Substitutions in an antibody Fv directed against holo-ACP synthase

Target, holo-ACP synthase from Neisseriaceae: MIYGIGTDLVRIDRIAKMCKSYGGNAVAKKILSRVEALEWPSATNPVTFLAKRFAAKEAFAKAVHTGLRSPVTLRHIGIGHNALGRPEFILEKPLAQWIEEKNIGSIHLSLSDEDNHIIAFVVAEYAK

Starting Fv, with VH and VL each numbered sequentially: VH: QVQLQQSGPELEKPGASVKISCKASGYDFTYNMLNWVKQSHGKSLEWIGLIFPLRGLTSYNQKFRGKATLTVDKSSSTAYMDLLSLTSEDSAVYFCARGDDETEALGYWGSGTPVTVSS VL: DIELTQSPAIMSASPGEKVTMTCSASSSDITLHWYQQKSGTSPKRWIYDTGGLFSGVPGRFSGSGSGNSYSLTISSVEAEDDATYYCQQTYLGKYTFGSGTKVEIK

Here is the predicted structure of the unmutated complex.
Amino acid sequence: MIYGIGTDLVRIDRIAKMCKSYGGNAVAKKILSRVEALEWPSATNPVTFLAKRFAAKEAFAKAVHTGLRSPVTLRHIGIGHNALGRPEFILEKPLAQWIEEKNIGSIHLSLSDEDNHIIAFVVAEYAK
Amino acid sequence: QVQLQQSGPELEKPGASVKISCKASGYDFTYNMLNWVKQSHGKSLEWIGLIFPLRGLTSYNQKFRGKATLTVDKSSSTAYMDLLSLTSEDSAVYFCARGDDETEALGYWGSGTPVTVSS
Amino acid sequence: DIELTQSPAIMSASPGEKVTMTCSASSSDITLHWYQQKSGTSPKRWIYDTGGLFSGVPGRFSGSGSGNSYSLTISSVEAEDDATYYCQQTYLGKYTFGSGTKVEIK
């Protein structure tokens, strides 16, 4: 049973402008979780890397009905990839505990990009 | 109540390998990154790397790639560091350390494992 | 490639003196922490995020700084402050320690 759905559409040049104004590492520090920071130095397209994760986290926050409010924060929502190379969420403990308390089960992520846009799509299921 | 219990002193020959352990208790081992730090006699601290037990993800200081390998056993809440191809430069005290829950500071430290590489 | 340079390497102070040590970073916009290490022991968490004191740290300690320049100040040193103090940065999953400042209390 679906707990919630969230989508977000992010312009890549919005992230590019932020990186130009503040520096790529400063923007990464604001957007990325600790797990994502491990991958960041090896990102081949840094702006797209950040844009995809930002879009995914905004969509996550919508899917769980809170927006980005503690414990649902950019730092607590991590994106990794499974063995098939598909994106998946890796949550910091405060958020993982909150998700369990809300009786939320699996949380699915799909990303697509075209030209200057990233779309993120998140589906949260009830637990069980 | 966080405790990091490290294995005892090691004495090894040049060219050998050693595996040292850090057994964690009093916190959720799976959700917390564990760091390893080297301190040579009379020298500063050097960060070796970290491991995130939830996914087995590692990050290494470039200086220690090929020298150190970090692993975990989640069932025993134990982290391991293998040091390969030992030389006298590897003689040091090695610490494991866990980050603080709300900061990125290394809030909890093991007592250290001395490693001595004889010539 | 972030480097942390601590100064001075060694300093002496008498009880009651104010001491200040510095930590200079090769890059800006870092998160900087401090540790105290007494001879023969593990480092102890001391100061987080530039100026936050961990529980149990005496109020005579303070931290300040931003960008490339940070400092730790002891307003009135006591004999128990005899230790080495290390700065440490965390930046995007990487950790770097400074060389340390040894404070000797006479």
């Amino acid at each position: 049973m679906i707990y919630g759905i969230g989508t977000d559409l992010v312009r890549i040049d919005r992230i590019a402008k932020m990186c130009k104004s503040y520096g790529g590492n400063a923007v990464a520090k604001k957007i990325l979780s600790r797990v994502e920071a491990l991958e960041w130095p090896s990102a081949t397209n840094p702006v797209t890397f950040l844009a995809k994760r930002f879009a995914a986290k905004e969509a996550f926050a919508k899917a769980v009905h809170t927006g980005l409010r503690s414990p649902v924060t950019l730092r607590h929502i991590g994106i990794g990839h499974n063995a098939l190379g598909r994106p998946e969420f890796i949550l910091e403990k405060p958020l993982a505990q909150w998700i369990e308390e809300k009786n939320i089960g699996s949380i699915h992520l799909s990303l697509s990009d075209e030209d200057n846009h990233i779309i993120a799509f998140v589906v949260a299921e009830y637990a069980k | 109540q966080v405790q990091l219990q490290q294995s005892g002193p090691e004495l090894e020959k040049p060219g050998a390998s050693v595996k040292i352990s850090c057994k964690a208790s009093g916190y959720d081992f799976t959700y917390n990154m564990l760091n390893w730090v080297k301190q040579s006699h009379g020298k500063s601290l050097e960060w070796i790397g970290l491991i995130f037990p939830l996914r087995g993800l590692t990050s290494y200081n470039q200086k220690f790639r090929g020298k150190a390998t970090l692993t975990v056993d989640k069932s025993s809440s134990t982290a391991y560091m293998d040091l390969l191809s030992l030389t006298s430069e590897d003689s040091a005290v090695y610490f494991c350390a866990r980050g603080d829950d709300e900061t990125e500071a290394l809030g909890y430290w093991g007592s250290g494992t001395p490693v001595t590489v004889s010539s | 490639d972030i480097e942390l340079t601590q100064s001075p390497a060694i300093m002496s102070a008498s009880p009651g003196e104010k001491v200040t040590m510095t930590c200079s970073a090769s890059s800006s916009d870092i998160t900087l922490h401090w540790y105290q290490q007494k001879s023969g022991t593990s480092p102890k968490r001391w100061i987080y995020d530039t100026g936050g004191l961990f529980s149990g740290v005496p109020g005579r300690f303070s931290g300040s700084g931003s960008g490339n320049s940070y400092s730790l100040t002891i307003s009135s040193v006591e004999a128990e402050d005899d230790a080495t103090y290390y700065c440490q940065q965390t930046y995007l999953g990487k950790y770097t320690f400074g060389s340390g400042t040894k404070v000797e209390i006479k």

All structures and effects below came from computational prediction, and none was confirmed by experiment.

(1) VH N32Y replaced a CDR-H1 asparagine that had no steady target contact. Put simply, the mutant was predicted to bind about as tightly as the starting Fv, which remained the template, or best design so far. Tyr32 packed against target Lys93, but VH Asp28 lost its salt bridge to that lysine, perhaps cancelling any gain.

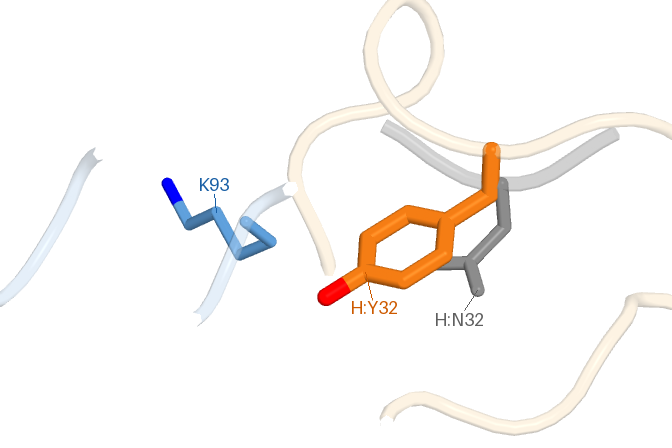
VH N32Y beside target Lys93, with the old side chain gray, the new one orange and target residues blue. Each close-up shows one of several predicted models, with close polar atoms joined by dashes; the description keeps to bonds found in a majority of the models.

(2) VH M33F + VL Y91F altered a CDR-H1 methionine lying against helical target residues Arg34, Val35 and Leu38, and a CDR-L3 tyrosine hydrogen-bonded to target Asn25. With both present, predicted binding appeared enhanced, and the pair was retained. Phe33 covered the same three residues, while Phe91 gave up the hydrogen bond and packed against Asn25 and Lys29. Better nonpolar packing may have been responsible, but neither substitution could be credited alone.

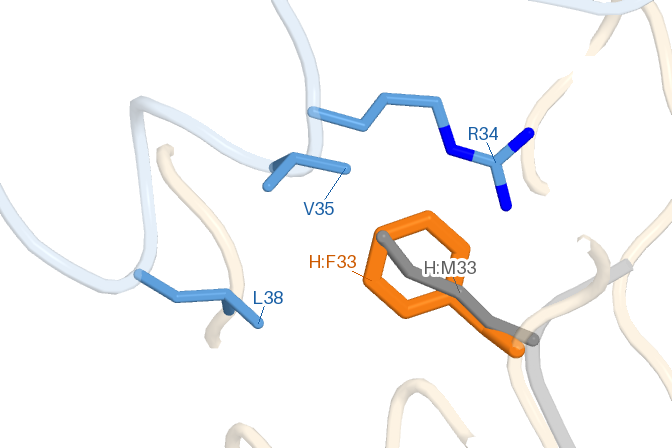
VH M33F with target Arg34, Val35 and Leu38.

(3) VL T31D changed a CDR-L1 threonine that only grazed target Lys29. Against the template, the predicted advantage went to the mutant, which took its place. Asp31 formed a salt bridge with Lys29, and CDR-H3 gained contacts with target Arg34 and Pro94. Charge pairing plausibly helped in this pose.

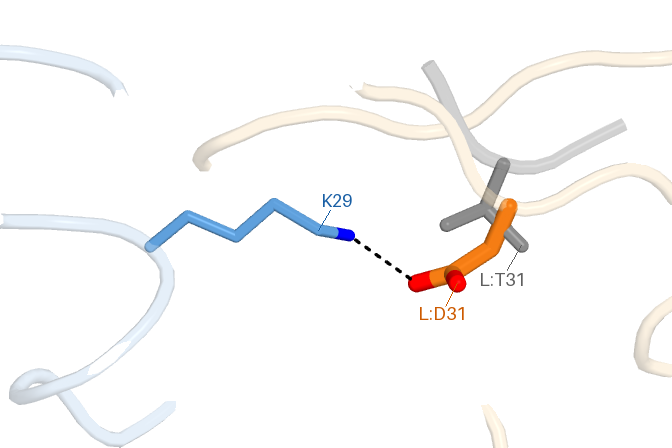
VL T31D with target Lys29.

(4) VH E102F replaced a CDR-H3 glutamate resting on target Pro94. The mutant was expected to hold the target much as before and was not kept. Phe102 rested on the same proline, so the ring apparently added little.

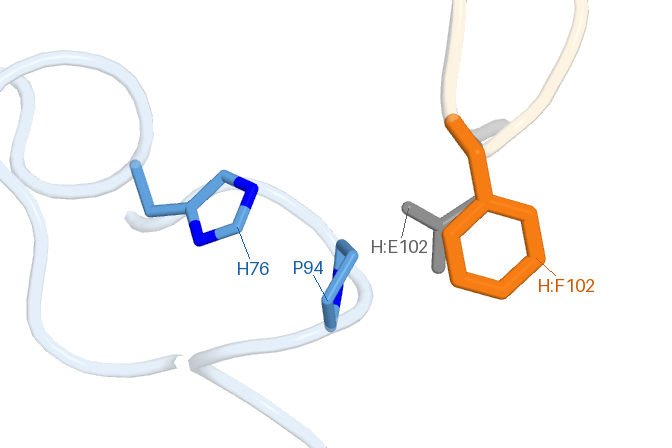
VH E102F with target His76 and Pro94.

(5) VL L92W enlarged a CDR-L3 leucine that touched helical target residues Asn25, Ala28, Lys29 and Ala37. In its presence, modelled binding appeared stronger, and the mutant became the template. Trp92 kept those contacts, reached Trp40 and Pro41, and hydrogen-bonded to Asn25. The pose shifted, restoring the salt bridge between VH Asp28 and target Lys93, absent since the second mutant. The broad indole probably filled this surface more completely than leucine.

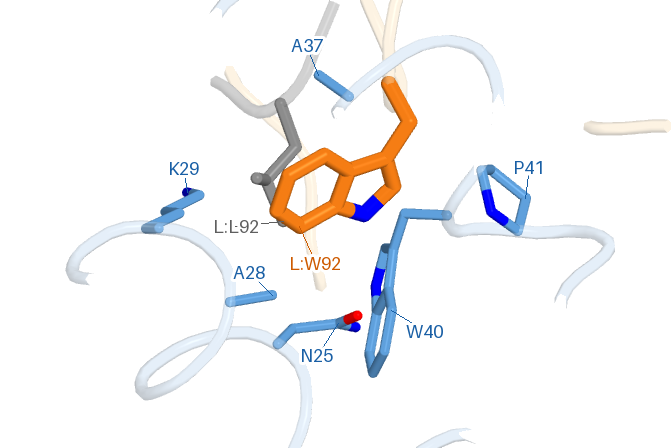
VL L92W among target Asn25, Ala28, Lys29, Ala37, Trp40 and Pro41.

(6) VL G93M added a side chain where a CDR-L3 glycine had brushed target Leu38. The computed comparison was a tie, and the template stood. Met93 packed against Leu38, but VH already covered that residue, so further contact may have been redundant.

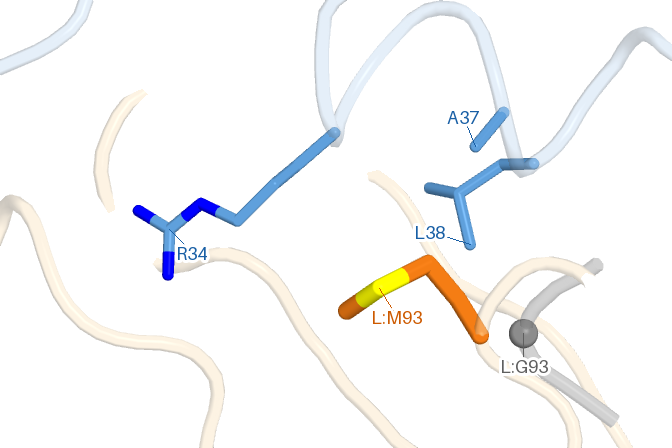
VL G93M near target Arg34, Ala37 and Leu38.

(7) VH L57R put a charge in place of a CDR-H2 leucine that packed against target Val35. The mutant was predicted to bind less tightly and was discarded. Arg57 lay against target Glu39 instead, without forming a salt bridge, which suggested that a useful hydrophobic contact had been lost without compensation.

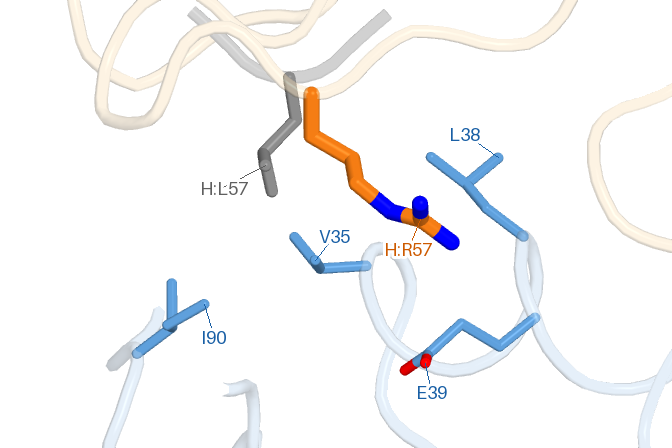
VH L57R with target Val35, Leu38, Glu39 and Ile90.

(8) VH L54I exchanged a CDR-H2 leucine that barely reached Ile90 and Leu91 on a target strand. Predicted binding appeared unaffected, and leucine was kept. Ile54 made no steady contact, as might be expected at a peripheral position.

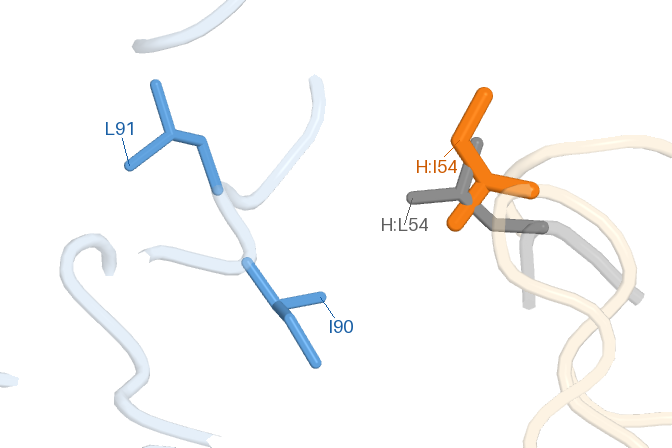
VH L54I near target Ile90 and Leu91.

(9) VH F33L removed the CDR-H1 ring that covered target Arg34, Val35 and Leu38. The template held a large predicted advantage and was retained. Leu33 made no steady contact, and VH Leu57 also lost its hold on Val35. Since methionine and phenylalanine had both reached this helix, the shorter, branched leucine probably could not span the gap.

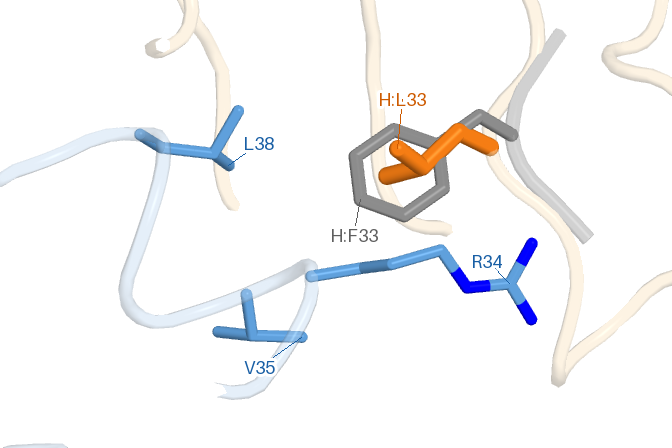
VH F33L facing target Arg34, Val35 and Leu38.

(10) VH N32D introduced a negative charge at the CDR-H1 asparagine, by then in faint contact with target Arg34. The mutant was expected to bind about as well as the template and was not adopted. Asp32 formed a salt bridge with Arg34, whose benefit may have been offset by the cost of shedding water from both charges.

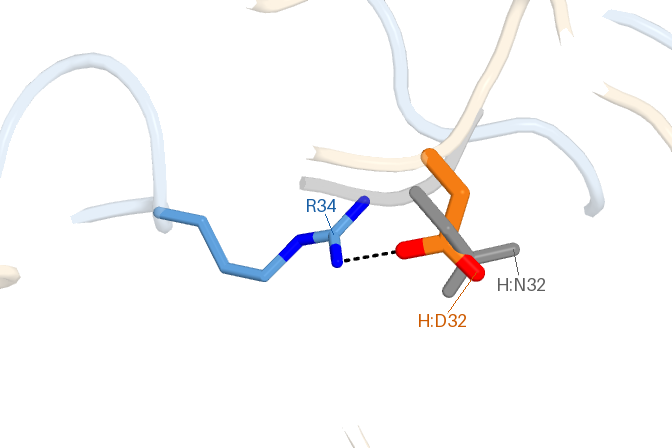
VH N32D with target Arg34.

(11) VH L57R + E104D changed the CDR-H2 leucine on target Val35 and a CDR-H3 glutamate with no steady contact. In their presence, modelled binding appeared greatly diminished, and both were dropped. Arg57 lay against target Leu38 and Glu39, while Asp104 skimmed Arg34 and Arg75. The pose moved, and VH Asp28 parted from target Lys93. The fall exceeded that for L57R alone, suggesting that E104D added to it, at least in this combination.

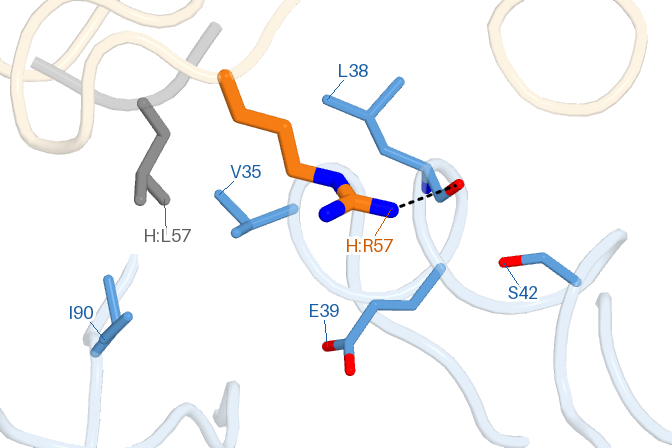
VH L57R with target Val35, Leu38, Glu39, Ser42 and Ile90.

(12) VL D31V replaced the CDR-L1 aspartate, which had barely touched target Lys29 since the Trp92 pose shift. Mutant and template were level in predicted binding, so aspartate stayed. Val31 made no steady contact. The earlier value of the charge had probably depended on a salt bridge that this pose no longer supported.

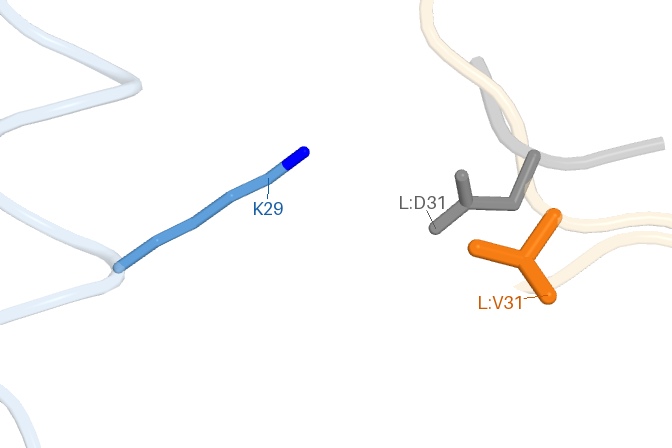
VL D31V near target Lys29.

(13) VH R55Y replaced a CDR-H2 arginine that engaged a target strand through a salt bridge to Glu88, a hydrogen bond to the Phe89 backbone and packing on Ile90. Put simply, the mutant was predicted to bind far less tightly, and it was set aside. Tyr55 hydrogen-bonded to Glu88 and touched Gly80, but the pose shifted and VH Asp28 lost target Lys93. A neutral ring seemingly could not reproduce the arginine's combination of charge, reach and hydrogen bonding.

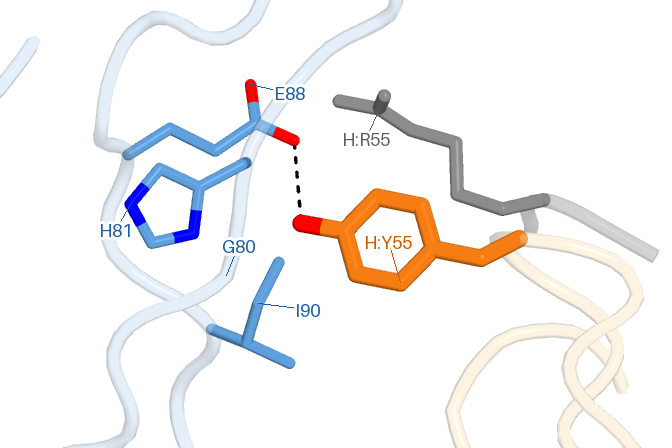
VH R55Y with target Gly80, His81, Glu88 and Ile90, the old binder laid onto the new pose.

(14) VL W92H shrank the CDR-L3 tryptophan that stretched from target Asn25 to Pro41. With histidine present, computed binding appeared weaker, and tryptophan was kept. His92 only brushed Asn25 and Pro41. Taken with the leucine result, this implied that the site rewarded a large hydrophobic surface, which a small polar ring could not supply.

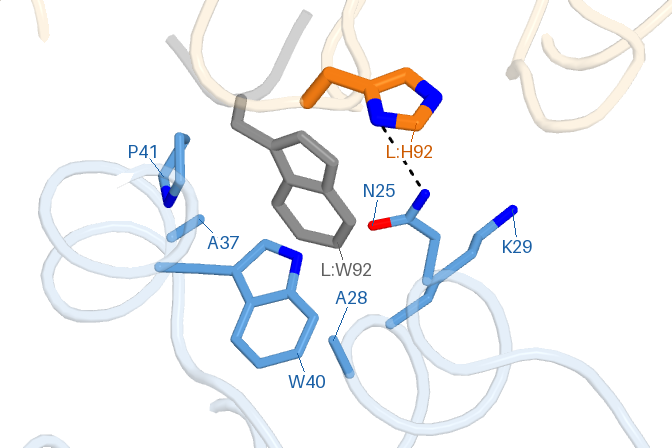
VL W92H among target Asn25, Ala28, Lys29, Ala37, Trp40 and Pro41.

(15) VH Y31R + S59L altered a CDR-H1 tyrosine and a CDR-H2 serine. The tyrosine had packed against target Glu92, Lys93 and Ala96 and made a backbone hydrogen bond with Arg34, while the serine had grazed Leu38. The prediction favored the template by a wide margin, and neither substitution was kept. Arg31 still touched Ala96 and hydrogen-bonded to the Leu91 backbone, Leu59 remained marginal, and the VH Asp28 salt bridge disappeared. Losing the ring and placing a positive charge near Lys93 were plausible causes, although the two substitutions were not separated.

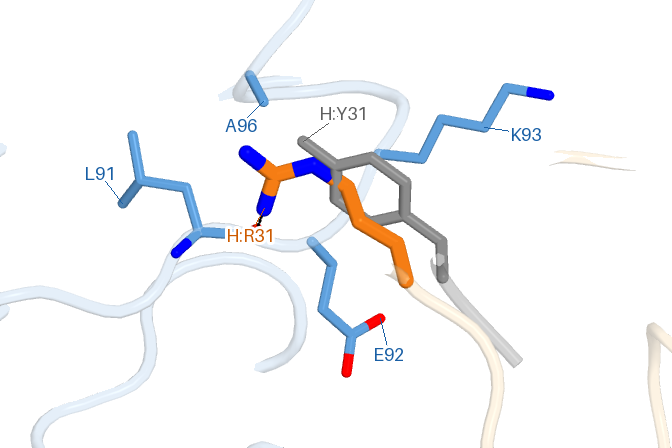
VH Y31R with target Leu91, Glu92, Lys93 and Ala96.

(16) VH L50A shortened a CDR-H2 leucine that packed against target Leu38. The mutant was expected to bind much more weakly and was not adopted. Ala50 lost that contact, and hydrogen bonds from VH Tyr31 and Arg55 to the target also vanished. The truncation probably left a gap that loosened the surrounding interface.

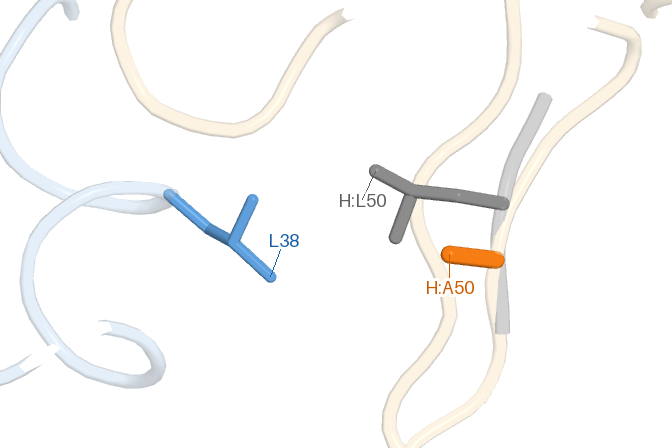
VH L50A facing target Leu38.

The best design overall was the fifth mutant, carrying VH M33F and VL T31D + Y91F + L92W. Its interface was modelled with confidence, and its predicted binding was far better than that of the starting Fv.

Final sequence: VH: QVQLQQSGPELEKPGASVKISCKASGYDFTYNFLNWVKQSHGKSLEWIGLIFPLRGLTSYNQKFRGKATLTVDKSSSTAYMDLLSLTSEDSAVYFCARGDDETEALGYWGSGTPVTVSS VL: DIELTQSPAIMSASPGEKVTMTCSASSSDIDLHWYQQKSGTSPKRWIYDTGGLFSGVPGRFSGSGSGNSYSLTISSVEAEDDATYYCQQTFWGKYTFGSGTKVEIK

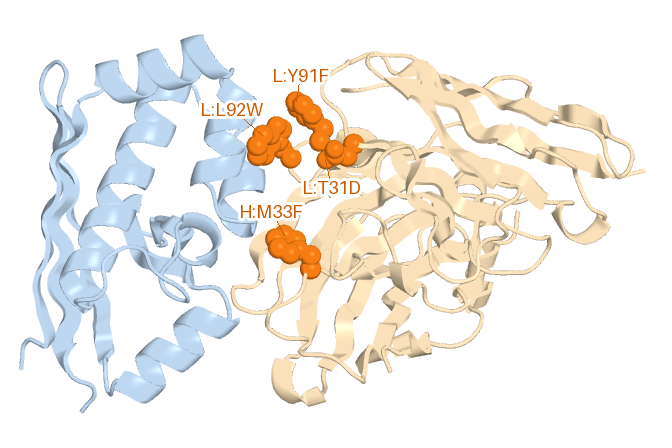
The final complex, with the target pale blue, the binder pale orange and side chains that differ from the start as orange spheres.

The predictions favored well-fitted hydrophobic side chains over the target helix bearing Val35 and Leu38: phenylalanine at VH 33 and leucines at VH 50 and 57, alongside VH Phe52. They also favored tryptophan at VL 92, covering the target from Asn25 to Pro41, and arginine at VH 55, bound to the Glu88–Ile90 strand. VH Tyr31 and Asp28 held the region around target Lys93, although neither was varied alone. Aspartate at VL 31 appeared useful only while it could pair with target Lys29, and extra contacts from VH 32 or VL 93 brought no predicted gain. The changes to avoid were smaller side chains at VH 33, VH 50 or VL 92, arginine at VH 57, and loss of the arginine at VH 55.